# Designing a minibinder against azurin

The binder covered a largely nonpolar surface of azurin, a bacterial copper protein. Loops and short helical stretches formed the site, with methionines, prolines and other apolar residues bordered by charged side chains.

Target sequence: MNIIILFLSAFLSFSTATNPGTNVATEITVEANDRMQFDTKEISVKAGEKITLTLKHVGKLPKQAMGHNWVLLKEGVVVKDFAMEAMKAKDNDYLPKDSKDVIVATELLGGGETDTITFEAPAKGTYTFICTFPGHYGIMQGTFVVS

The starting design was a 66-residue minibinder that met this surface with helices 1 and 3.

Starting sequence: DFKDMVDDTFKRFSEYAKEKLGENSKELVKILEKLKEEVKKSGSEEVFAKGMMKASELILKALENQ

In silico complex, binder last:
Amino acid sequence: MNIIILFLSAFLSFSTATNPGTNVATEITVEANDRMQFDTKEISVKAGEKITLTLKHVGKLPKQAMGHNWVLLKEGVVVKDFAMEAMKAKDNDYLPKDSKDVIVATELLGGGETDTITFEAPAKGTYTFICTFPGHYGIMQGTFVVS
Amino acid sequence: DFKDMVDDTFKRFSEYAKEKLGENSKELVKILEKLKEEVKKSGSEEVFAKGMMKASELILKALENQ
């Protein structure tokens, strides 16, 4: 006799606006490889969501030769200008220190490494994410849409 | 500057090749050096990106063949 008790969840559906842990975490995994590619060119989230993003370097090459980070830029940032500034930040793993243009960034990774960051989705809009390792941004960029 | 950025990046490719292949890396390192000089001469971000992808391909193929 296998009575599935599903009715409890049905009565809680009215409280969806006030669910326990009201900021449901959106978990995103982004892969970057030895071919200078992210595995996606677009990420879509909702305003106010708590985002847990994991970057995985699925390649074999070291950070110093094929390093990858995931850097989310504020809306309206001129990507080329930022990337040129970033490549001067060698001593900070190609992330300009205390930049006003960066919402959030992972660490710079070599092959086999991972990094996980947690942040709140920014205001509704369209944002750019890039890799800042020298020469990567032209291929390694995409759109982060908050709706 | 661009030339320094290319020099540093390709130096790291060559160091990795030497570490993984030892004395079998000599011809690969020569190829990487030539590729580096071509990228530097170009002054081009696009050529730099393609050069890094080629360097990665060459190293990974060499590792598969040992």

All structures were computed, and every statement about binding is a prediction from a modeled interface, not a measurement. Each trial was built on, and compared with, the incumbent, meaning the best design up to that point.

## Trial 1: F13A

With F13A, the binder was expected to bind far less tightly. F13, on helix 1, had rested against target A65, which alanine hardly reached. Some contacts formed elsewhere, but binder R12 lost target A65, and binder M52 lost target M36 and G135. The ring probably supported packing beyond its own site, and it was retained.

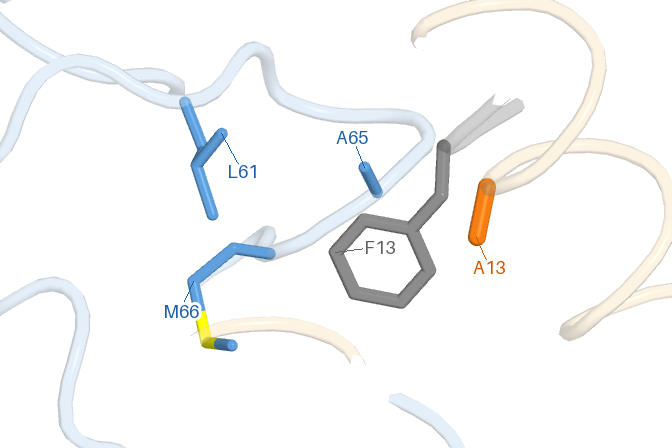
F13A beside target L61, A65 and M66, with the old side chain in gray, the new one in orange and target residues in blue. The close-ups each come from a single predicted structure, whose polar contacts are dashed; a bond that most other predictions lack is treated as absent in the text.

## Trial 2: Y16S and A49K

Predicted binding under Y16S and A49K was severely impaired. Y16, on helix 1, had hydrogen-bonded to the backbone of target K60 and lain against L61 and P62; serine only grazed P62 and A65. On helix 3, the new lysine brought a charged side chain against nonpolar target I139. Either substitution could have been costly, and neither was kept.

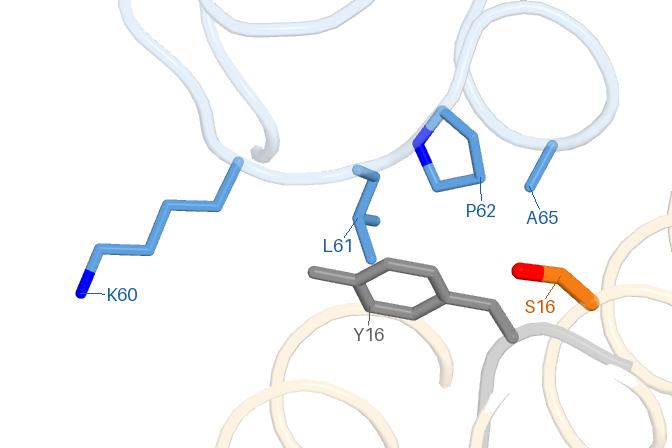
Y16S with target K60, L61, P62 and A65.

## Trial 3: E57D

The E57D variant showed better predicted binding and became the incumbent. E57, on helix 3, had made no lasting contact, whereas aspartate formed a salt bridge with target R35. Binder M53 also settled against that arginine. Since the charge was unchanged, the shorter side chain probably held its carboxylate in a more useful place.

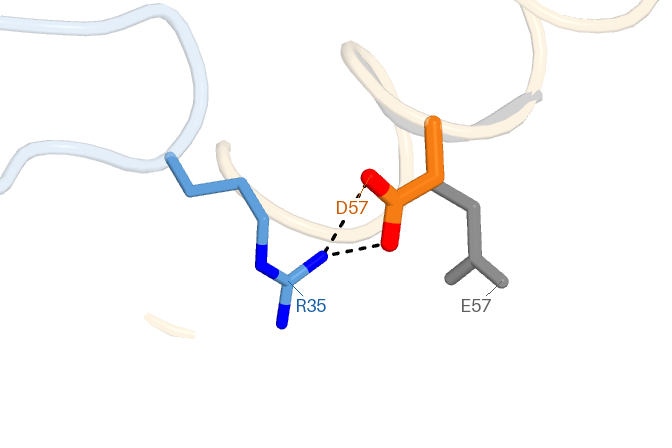
E57D with target R35.

## Trial 4: M53A

With M53A, the binder was expected to bind much less tightly. M53, on helix 3, had touched target R35 and I139, but alanine reached only R35. Binder R12, F13 and M52 also lost contacts. This suggested that nonpolar bulk at position 53 helped seat the wider interface, and methionine stayed.

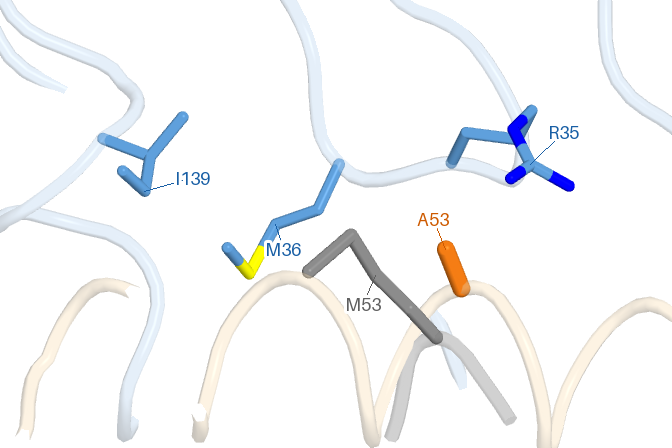
M53A with target R35, M36 and I139.

## Trial 5: F13R and F48Y

Modeled binding under F13R and F48Y was greatly impaired. Both new side chains hydrogen-bonded to the target backbone, arginine at A65 and tyrosine, on helix 3, at P134. Binder M52, however, came away from target G135 and H136. The bonds may not have repaid the cost of taking polar groups out of water. The pair was discarded without either effect being isolated.

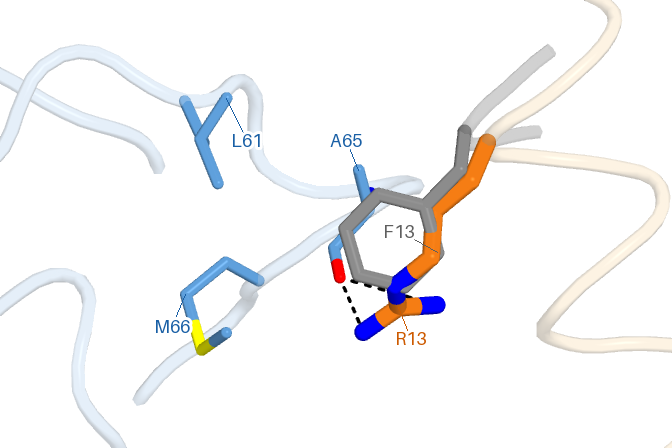
F13R with target L61, A65 and M66.

## Trial 6: E45Q and F48R

The variant carrying E45Q and F48R, both on helix 3, showed far poorer predicted binding and was dropped. E45 had touched target M84 and hydrogen-bonded to Y137; glutamine met G138 instead. Arginine lay against target G135, as F48 had, while binder M52 lost target H136 and binder L60 lost target K60. A charge may have suited this loop poorly, although either substitution could have contributed.

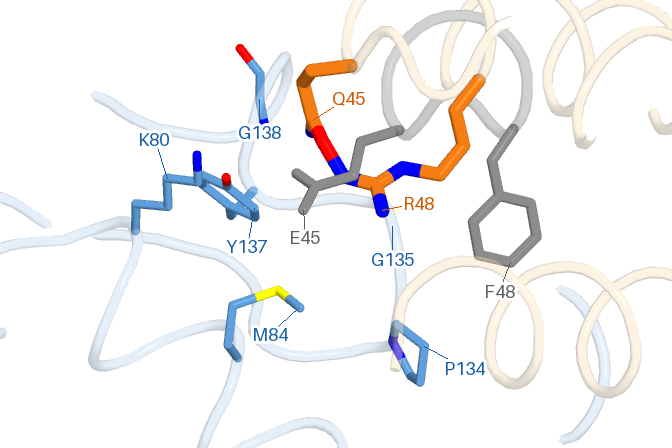
E45Q and F48R with target K80, M84, P134, G135, Y137 and G138.

## Trial 7: F13L

With F13L, the binder was expected to bind far less tightly, so the incumbent stood. Leucine only brushed target A65, and no other contacts changed. Nonpolar character alone was apparently insufficient: the shorter, branched side chain seemed to lack the reach of the ring.

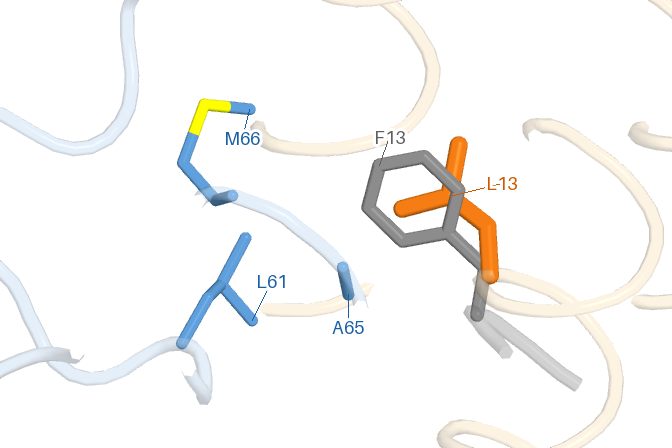
F13L with target L61, A65 and M66.

## Trial 8: F13W and M53S

Predicted binding under F13W and M53S was sharply impaired, and both were set aside. Tryptophan kept the contact with target A65, hydrogen-bonded to its backbone and reached M66. Serine lost target I139 and scarcely met R35. That loss resembled M53A and might explain the outcome, but tryptophan's own effect remained unknown.

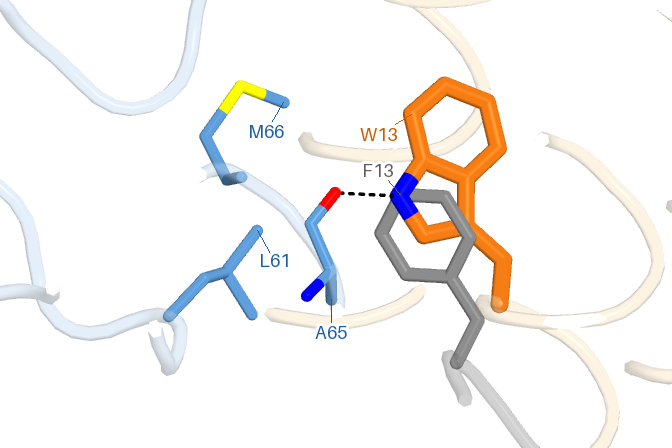
F13W with target L61, A65 and M66.

## Trial 9: R12K and F48Y

The variant with R12K and F48Y showed poorer computed binding and was not kept. On helix 1, lysine behaved like arginine, touching target Q64 and A65 while holding a positive charge near K90. Tyrosine again bonded to the backbone of target P134 and also met M36. Binder M52 lost target G135, as in trial 5, hinting that the added hydroxyl disturbed nearby packing, though F48Y was not tested alone.

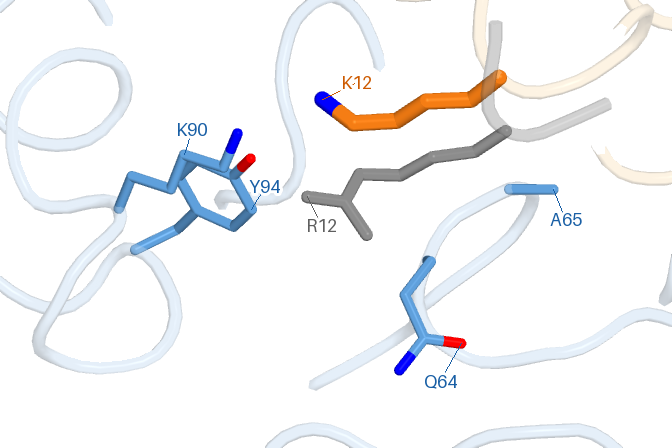
R12K with target Q64, A65, K90 and Y94.

## Trial 10: D8T

With D8T, the binder was expected to bind less tightly. D8, on helix 1, had formed a salt bridge with target K90, whereas neutral threonine found no stable partner. Losing that charge pair was the likely cause, and aspartate was retained.

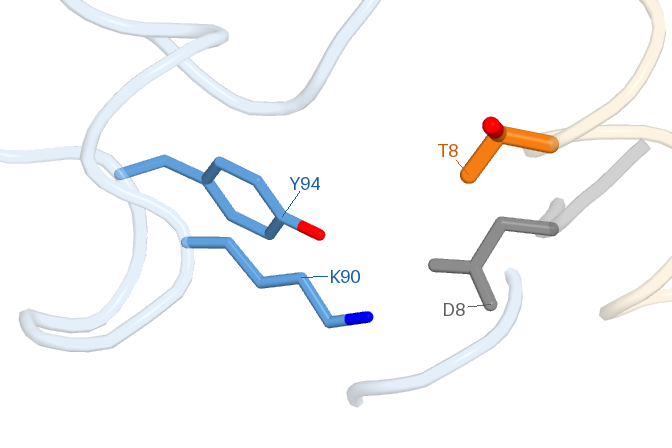
D8T with target K90 and Y94.

## Trial 11: F13M

Modeled binding under F13M was impaired, though less than with alanine or leucine. Unlike those residues, methionine remained in firm contact with target A65. Its length probably replaced part of what the flat, rigid ring supplied, but the contacts did not explain the remaining shortfall. F13 stayed.

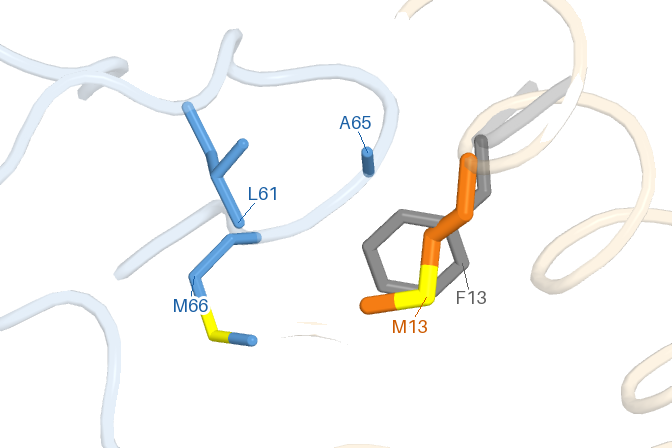
F13M with target L61, A65 and M66.

## Trial 12: R12F

The R12F variant showed better predicted binding, and the substitution joined E57D in the incumbent. Phenylalanine preserved the contacts with target Q64 and A65 while removing the positive charge near K90. Binder T9 gained target A65 and F133, and binder F13 gained target L61, although helix 3 gave up some contacts. Relief of repulsion, which lysine had not offered, and closer seating of helix 1 were plausible reasons.

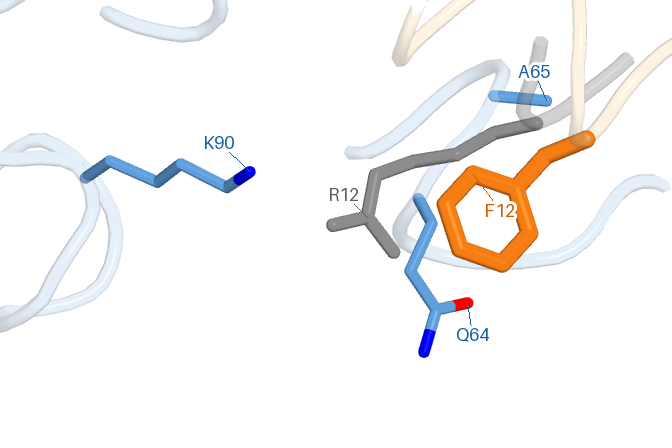
R12F with target Q64, A65 and K90.

## Trial 13: Y16N

With Y16N, the binder was expected to bind much less tightly, and tyrosine was kept. Y16 had lain along target K60, L61 and P62. The variant could not be placed reliably on azurin, so its contacts were unknown. A small polar residue presumably could not cover this loop as the ring had.

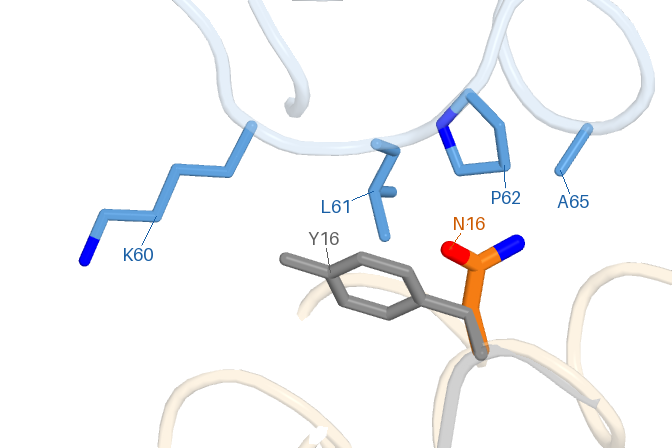
Y16N, laid onto the incumbent's pose, with target K60, L61, P62 and A65.

## Trial 14: A49W

Predicted binding under A49W was severely impaired. A49 had only skimmed target M36, G135 and I139. Tryptophan pressed against M36 and I139, and binder M52 regained target M36, but binder T9 lost target A65 and F133. Bulk on helix 3 may have levered part of helix 1 away from the surface. Alanine was retained.

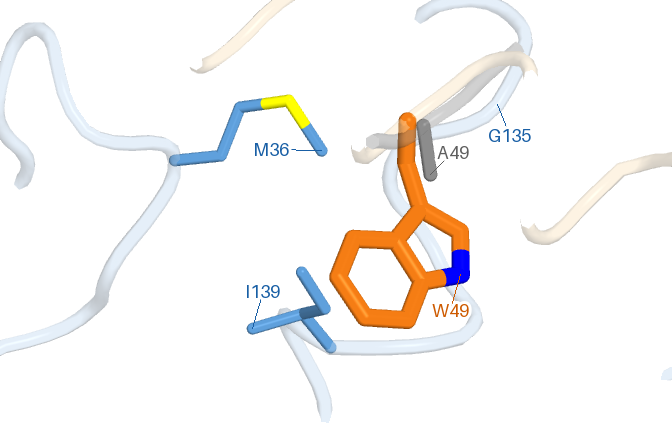
A49W with target M36, G135 and I139.

## Trial 15: E45M and M53I

The variant combining E45M and M53I showed better computed binding and became the incumbent. Position 45 traded a hydrogen bond to target Y137 for packing against M87 and G135. Isoleucine at 53 kept target M36 but lost I139, while binder A49 and M52 closed onto that same methionine. A better nonpolar fit probably helped, but neither substitution could be credited alone.

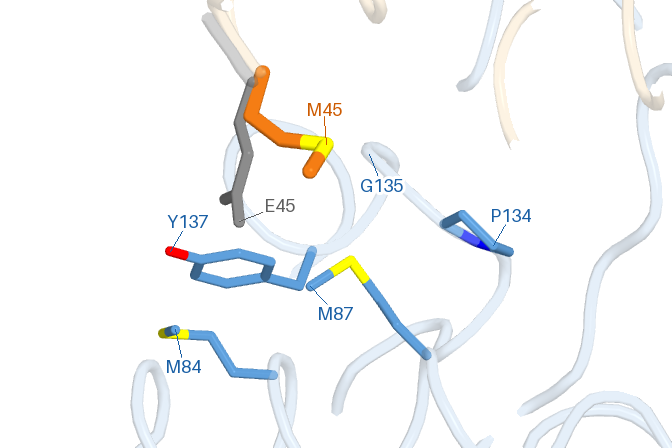
E45M with target M84, M87, P134, G135 and Y137.

## Trial 16: L60N

With L60N, the binder was expected to bind about as tightly, and the incumbent stood. L60, on helix 3, had leaned on target D34 and K60; asparagine hydrogen-bonded to D34 instead. Binder I53 gained target R35, and binder S56 packed against target D34. This charged edge seemed to accept either kind of contact.

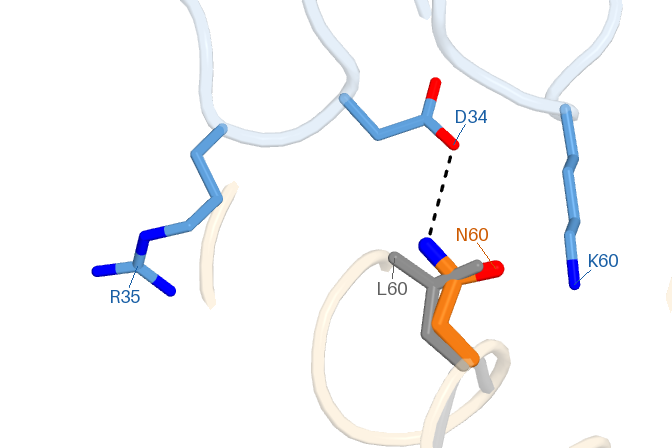
L60N with target D34, R35 and K60.

## The final design

The best design came from trial 15 and carried R12F, E45M, M53I and E57D. It was predicted to bind far better than the starting design, and its interface was modeled with confidence.

Final sequence: DFKDMVDDTFKFFSEYAKEKLGENSKELVKILEKLKEEVKKSGSMEVFAKGMIKASDLILKALENQ

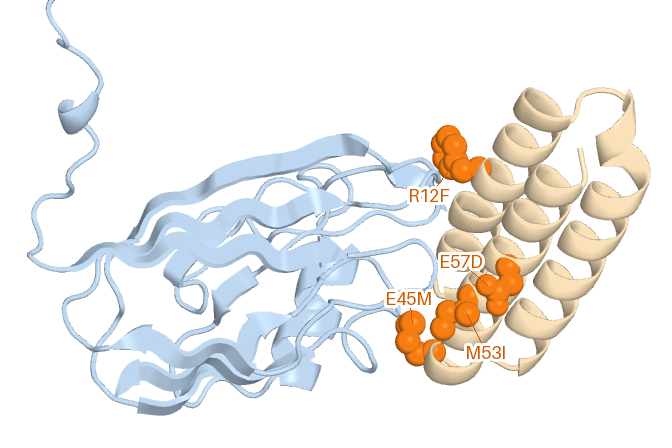
The final complex, with azurin in pale blue, the binder in pale orange and side chains that differ from the start as orange spheres.

## What azurin wants from a binder

On helix 1, the predictions favored aromatic residues: F12 against target Q64 and A65, F13 against target L61 and A65, and Y16 along target K60 to P62. Binder M5 and T9 added packing but were never varied.

On helix 3, they favored a nonpolar face over target M36, M87 and P134 to H136. It comprised M45, F48, a small A49, the unvaried M52 and a substantial apolar side chain at 53. At the edges, they favored aspartates at binder positions 8 and 57, paired with target K90 and R35, respectively. Position 60 accepted leucine or asparagine.

The predictions disfavored shrinking binder positions 13, 16 or 53, placing a bulky residue at 49, and holding a positive charge near target K90. Variants with tyrosine or arginine at 48 also fared poorly, although each carried a second substitution. New hydrogen bonds to the target backbone did not rescue predicted binding in designs that lost nonpolar packing.